# Nanobody mutations against ephrin type-A receptor 6

The target is the fibronectin type-III domain of human ephrin type-A receptor 6.

Target sequence: APSLIGVVRKDWASQNSIALSWQAPAFSNGAILDYEIKYYEKEHEQLTYSSTRSKAPSVIITGLKPATKYVFHIRVRTATGYSGYSQKFEFETGDE

Starting nanobody, numbered sequentially along the chain: EVQLVESGGGLVQAGGSLRLSCVASGIKSNLDYMAWYRQPPGNERDWVATIIRERTQEADSVKGRFTVSRDNAKNTLYLQMNSLEPEDTATYYCWDIRRQIWGQGTLVTVSS

All structures and outcomes here are computed rather than measured, with each mutation judged by how its predicted interface compares with that of the best design so far, called the reference.

## Step 1: R98Q

R98Q ranks far lower than the starting design. Arg98, in the binder's CDR3, lies against the target's Trp12, and with glutamine the model finds no reliable docking arrangement. The shorter polar side chain may be a poor substitute for arginine's long stem and flat tip against an indole ring.

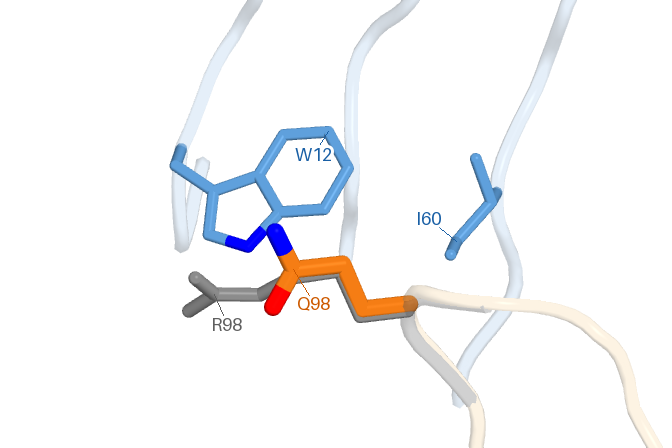
R98Q overlaid on the reference pose near target Trp12 and Ile60, with the old side chain gray, the new one orange and target residues blue. The close-ups each come from a single predicted structure, whose polar contacts are dashed; the text counts only contacts that most of the models share.

## Step 2: R98S

By the score, R98S is also far inferior. Arginine's contact with target Trp12 again gives way to an uncertain placement of the binder. Serine is small and polar, so it probably offers the ring too little surface.

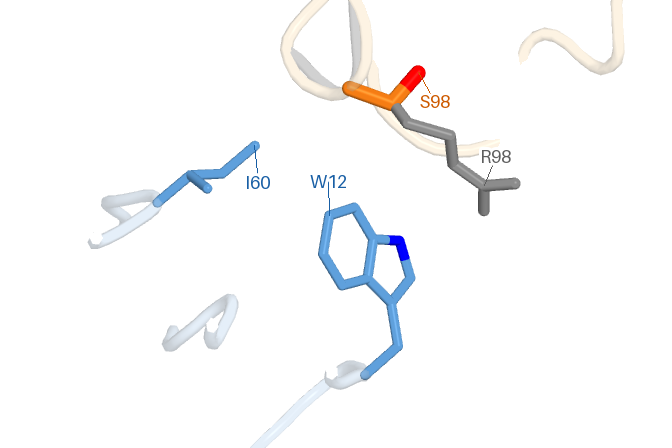
R98S overlaid on the reference pose, with target Trp12 and Ile60.

## Step 3: R98I

R98I ranks higher. Isoleucine keeps the contact with target Trp12, although the neighboring binder residue Ile97 loses its packing against target Ile60. The positive charge is evidently dispensable, and a compact hydrocarbon seems to suit the tryptophan better. The R98I design becomes the reference.

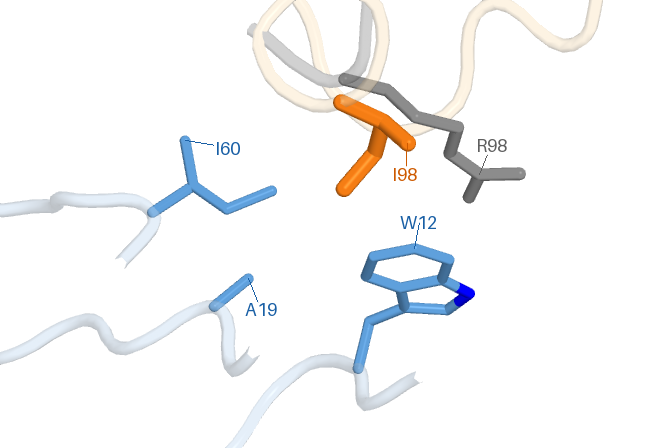
R98I beside target Trp12, Ala19 and Ile60.

## Step 4: T50Y

The model rates T50Y much less likely to bind. Thr50, in the binder's CDR2, only grazes target Ala56 and Ser58, and the tyrosine variant has no dependable pose. A large, rigid ring may need more room than this spot offers.

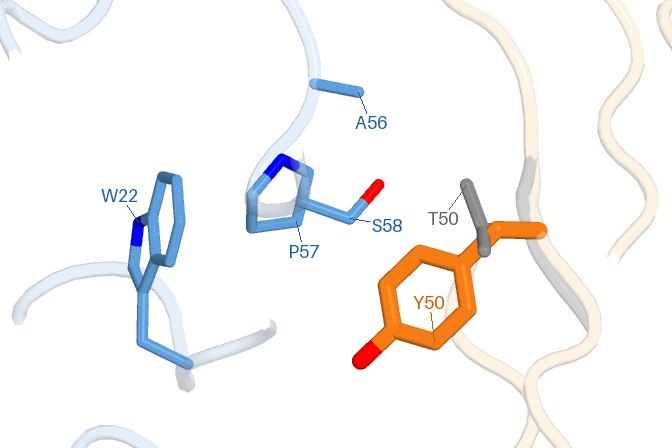
T50Y overlaid on the reference pose, with target Trp22, Ala56, Pro57 and Ser58.

## Step 5: I98L

I98L is inferior by the score. Leucine rests against target Trp12 just as isoleucine does, so the contacts do not explain the drop. The two are isomers, which suggests that the position of the branch matters.

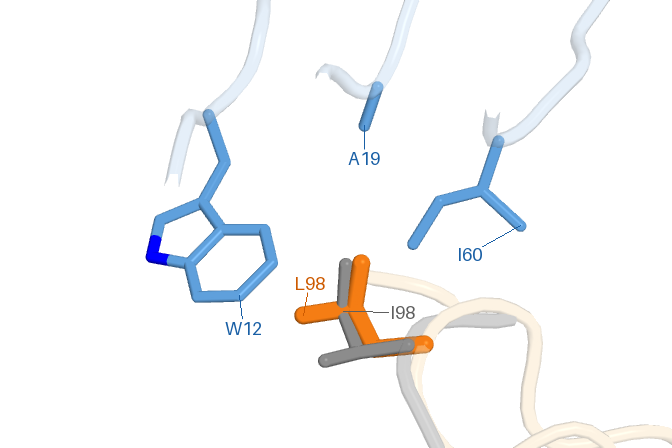
I98L beside target Trp12, Ala19 and Ile60.

## Step 6: I98F

I98F ranks lower too. Phenylalanine maintains the contact with target Trp12, and binder Ile97 regains its packing on target Ile60. Nothing in these contacts accounts for the loss, but pairing an aromatic ring with the tryptophan is no improvement here.

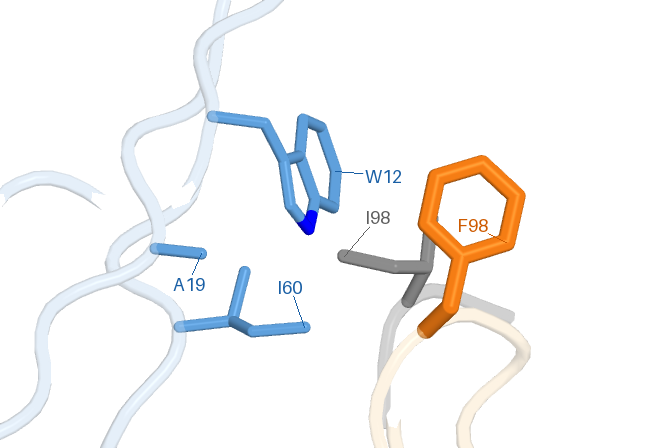
I98F beside target Trp12, Ala19 and Ile60.

## Step 7: Y33R

With Y33R, the design falls far below the reference. Tyr33, in the binder's CDR1, packs against target Asp11 and Trp12 and hydrogen-bonds to the Asp11 backbone. Arginine could in principle pair with the aspartate, yet no convincing complex emerges. A long, charged side chain may fit poorly where the ring sat.

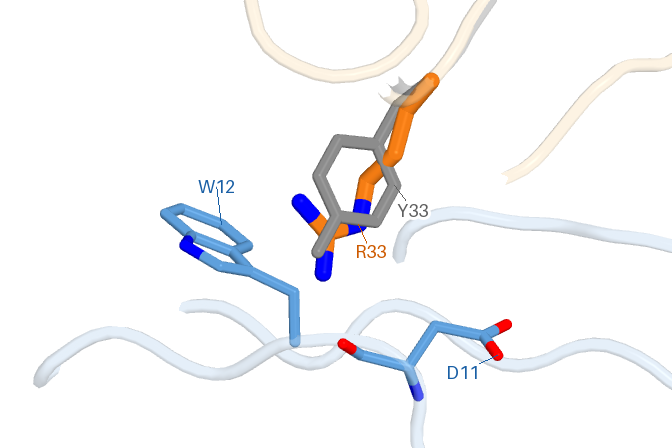
Y33R overlaid on the reference pose, with target Asp11 and Trp12.

## Step 8: T50L

T50L makes the design more likely to bind, by the model. Where the binder's threonine merely brushed target Ala56 and Ser58, leucine packs against Pro57 in a target loop. It plausibly reaches the nonpolar proline ring without the rigid bulk of tyrosine. The reference now carries R98I+T50L.

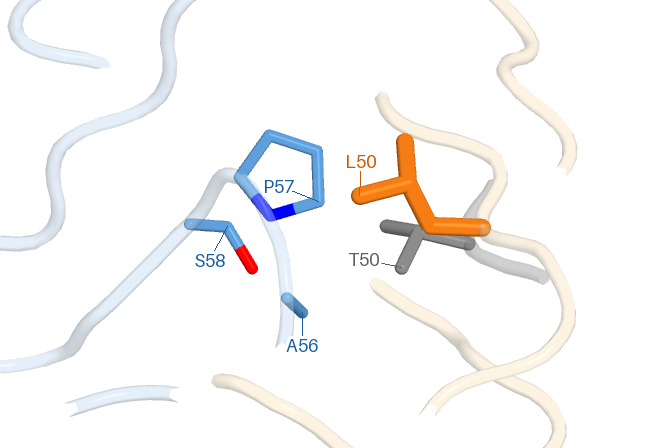
T50L beside target Ala56, Pro57 and Ser58.

## Step 9: I98L

On the new reference, I98L again ranks lower. This time binder residue 98 trades target Trp12 for Ile60, while binder Tyr33 loses Trp12 and binder Gln100 loses Ile60. Uncovering the tryptophan may contribute, although leucine also fell short in step 5 with its Trp12 contact intact.

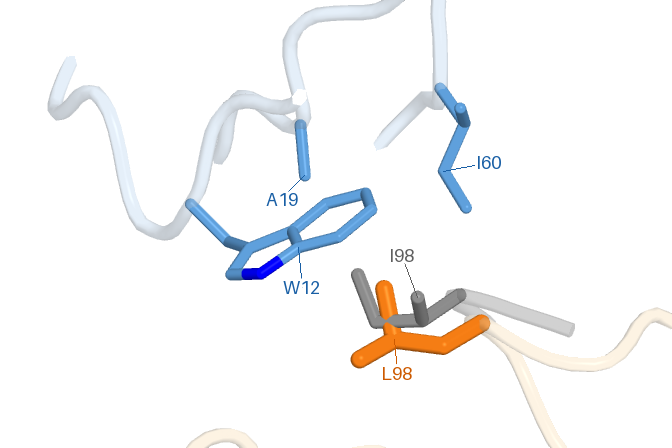
I98L with target Trp12, Ala19 and Ile60.

## Step 10: I52T

I52T is far inferior by the score. Ile52, in the binder's CDR2, packs on target Asp11, whereas threonine only skims Asp11, Ser21 and Ser58, and the binder shifts position. Its Tyr33 loses the hydrogen bond to the Asp11 backbone and gains packing on target Ala19 and Ile60. Binder Glu44 and Trp47 both let go of target Lys55, whose backbone now hydrogen-bonds to binder Tyr37. Isoleucine's nonpolar bulk appears to help hold the whole arrangement in place.

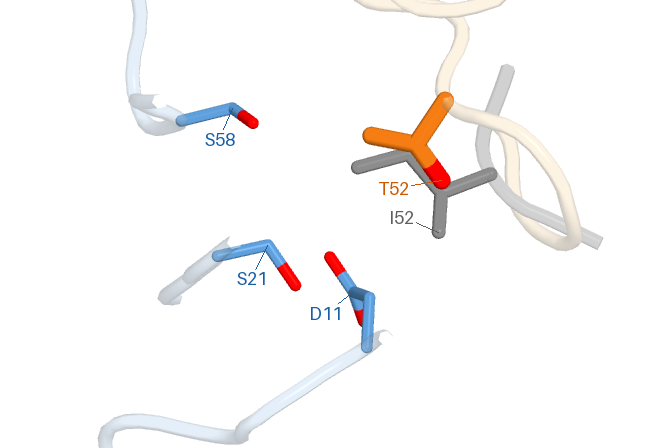
I52T beside target Asp11, Ser21 and Ser58.

## Step 11: R55Y

R55Y ranks far lower. In this reference, Arg55 of the binder's CDR2 lies against target Arg9 despite their shared positive charge. Tyrosine would remove that repulsion, but the model cannot settle on a pose for the variant. The contacts give no clear reason.

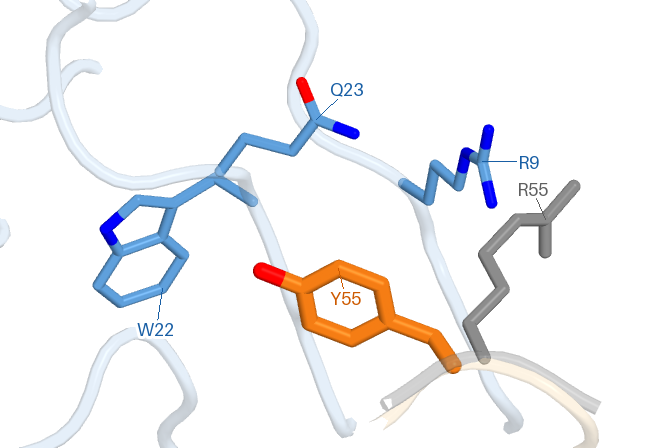
R55Y with target Arg9, Trp22 and Gln23.

## Step 12: I98V

By the model, I98V is less likely to bind. Valine still meets target Trp12, but binder Ile52 loses its packing on target Asp11, and binder Arg55 its packing on target Arg9. In exchange, binder Asp46 forms a salt bridge with target Lys55, and binder Ile97 contacts target Ile60. With changes this scattered, the cost is hard to assign to valine's smaller size alone.

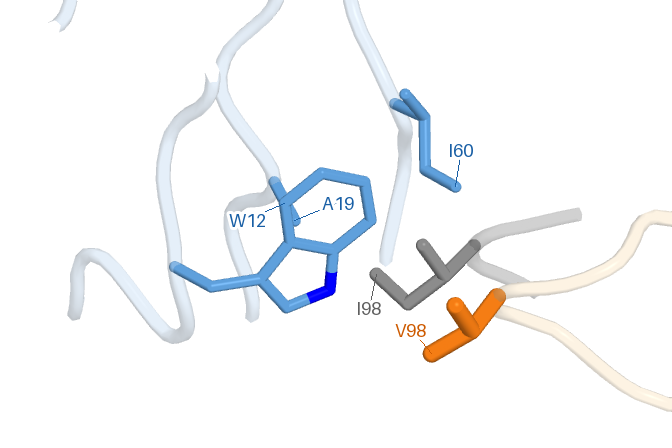
I98V beside target Trp12, Ala19 and Ile60.

## Step 13: R55K

R55K ranks below the reference. The binder's lysine keeps a positive charge near target Arg9 but lacks arginine's packing against it, and binder Tyr33 loses target Trp12. Flat guanidinium groups can stack despite their like charges, so lysine may retain the repulsion without that compensation.

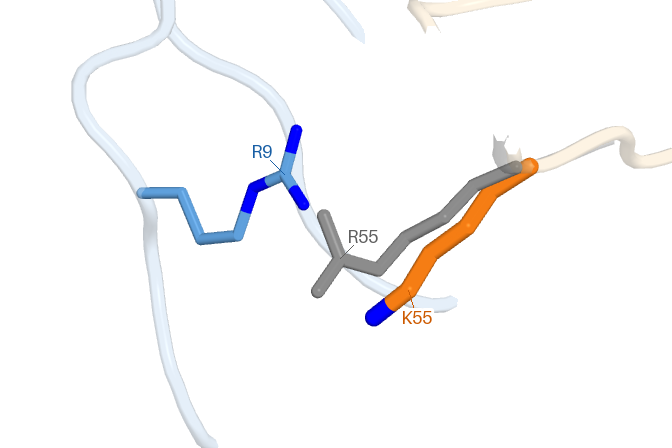
R55K beside target Arg9.

## Step 14: Q100Y

The score puts Q100Y far below the reference. Gln100, in the binder's CDR3, packs against Ile60 on a target strand, while tyrosine makes only glancing contact. Binder Ile97 picks up Ile60, but this does not rescue the design. The rigid ring may be unable to settle where the flexible glutamine does.

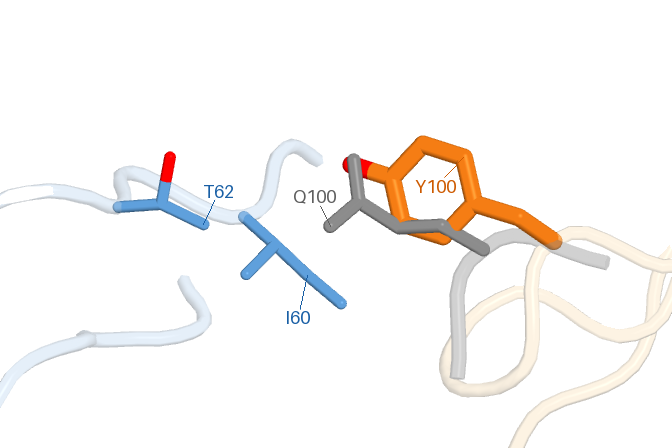
Q100Y beside target Ile60 and Thr62.

## Step 15: Y33L

Y33L is superior by the score. Leucine keeps the packing on target Asp11 but gives up tyrosine's backbone hydrogen bond to that residue and its contact with target Trp12. Meanwhile, binder Leu50 gains packing on target Ser58. A smaller nonpolar side chain may let the neighboring surfaces fit more closely, outweighing the lost contacts. The reference becomes R98I+T50L+Y33L.

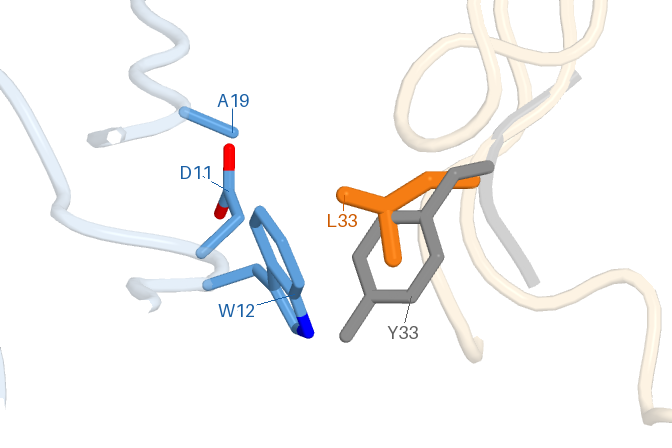
Y33L beside target Asp11, Trp12 and Ala19.

## Step 16: I97Q

I97Q ranks about level with the reference. Ile97, in the binder's CDR3, has only marginal contact with target Ser58 and Ile60. Glutamine hydrogen-bonds to Ser58 and packs on Ile60, but binder Leu50 loses its own Ser58 contact. The gains and the loss may cancel, and Ile97 stays.

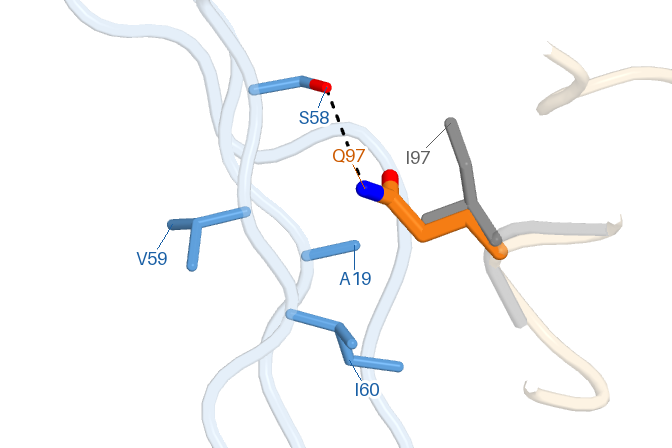
I97Q beside target Ala19, Ser58, Val59 and Ile60.

## Step 17: L33G

L33G leaves the design less likely to bind, by the model. Glycine has no lasting contact with the target in place of leucine's packing on Asp11, and binder Leu50 comes off target Ser58. Position 33 seems to need some nonpolar bulk, so the benefit of Y33L is probably more than a matter of clearing space.

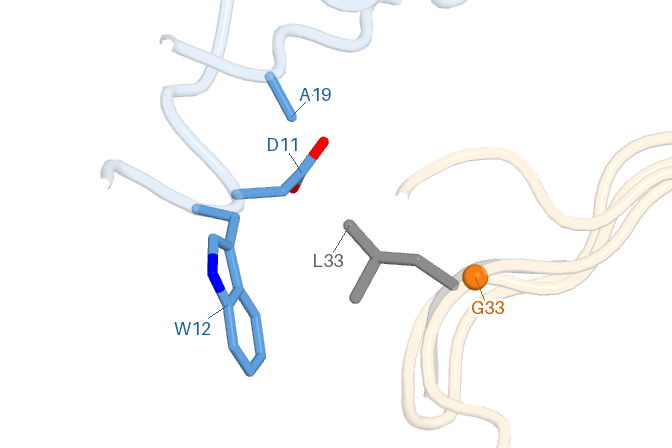
L33G beside target Asp11, Trp12 and Ala19.

## Step 18: R55Y

This time R55Y is roughly even with the reference by the score. Binder Arg55, still near target Arg9, now forms a salt bridge with target Asp11 and a hydrogen bond to Ser21. Tyrosine replaces these with faint contacts to target Trp22 and Gln23, while binder Leu50 loses Ser58 and binder Gln57 loses Gln23.

Relief of charge repulsion might offset these losses, but it did not help in step 11. The two references differ only by Y33L, so tolerance for tyrosine appears to depend on position 33. Arg55 is retained.

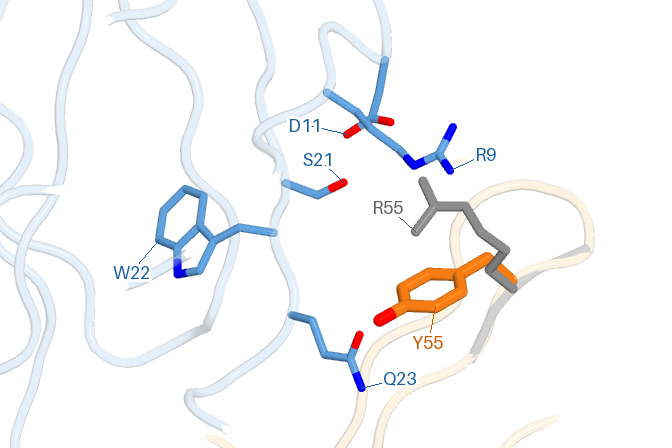
R55Y with target Arg9, Asp11, Ser21, Trp22 and Gln23.

## Step 19: I98V

I98V now ranks about the same as the reference. Valine preserves the contact with target Trp12, without the changes elsewhere seen in step 12. It shares isoleucine's branching close to the backbone, which may be enough once the binder has Leu33. With no gain, Ile98 remains.

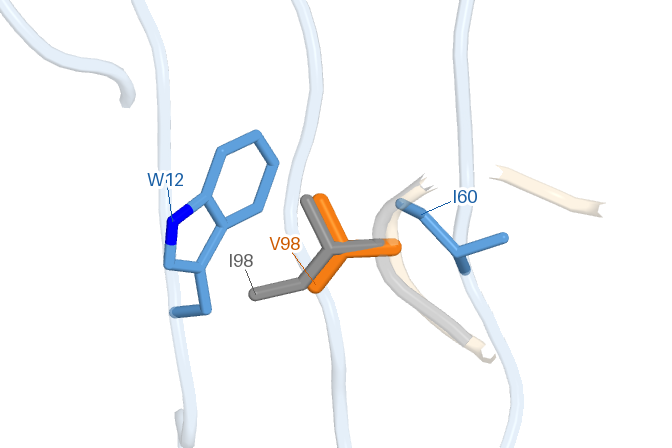
I98V beside target Trp12 and Ile60.

## The final design: R98I+T50L+Y33L

The best design is the one from step 15. It ranks far higher than the starting nanobody, and its interface is predicted with confidence.

Final sequence: EVQLVESGGGLVQAGGSLRLSCVASGIKSNLDLMAWYRQPPGNERDWVALIIRERTQEADSVKGRFTVSRDNAKNTLYLQMNSLEPEDTATYYCWDIIRQIWGQGTLVTVSS

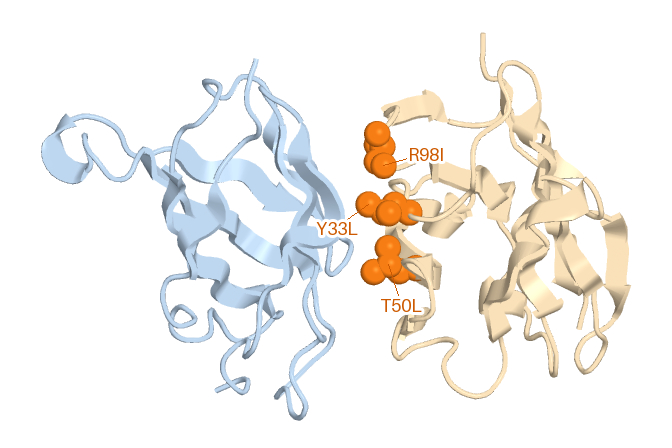
The whole final complex, with the target pale blue, the binder pale orange and the side chains that differ from the start as orange spheres.

## What this target wants from a binder

The predictions favor medium-sized aliphatic side chains at four binder positions: Ile98 against target Trp12, Leu50 against Pro57 and Ser58, and Leu33 and Ile52 against Asp11. Shape seems to count as well as hydrophobicity. At position 98, leucine and phenylalanine trail isoleucine, and valine matches it only alongside Leu33.

Polar contacts accompany this packing in the final model. Binder Arg53 hydrogen-bonds to the backbone of target Asp11, and binder Gln57 to the backbones of Trp22 and Ala24 while resting on Gln23 and Pro57. In the binder's framework, Glu44 forms a salt bridge with target Lys55, and Trp47 covers Lys55, Ala56 and Pro57. These four positions are never mutated here, so their importance is inferred from structure alone.

The model also favors keeping binder Gln100 against target Ile60. Arginine is the most dependable choice at binder position 55, where it engages target Asp11 and Ser21, since lysine ranks lower and tyrosine is tolerated only with Leu33. Position 97 accepts either isoleucine or glutamine.

The predictions argue against glutamine or serine at binder position 98, threonine at 52, tyrosine at 50 or 100, and arginine or glycine at 33. Overall, they favor well-fitted nonpolar packing over added bulk, and an extra hydrogen bond does not guarantee a higher rank.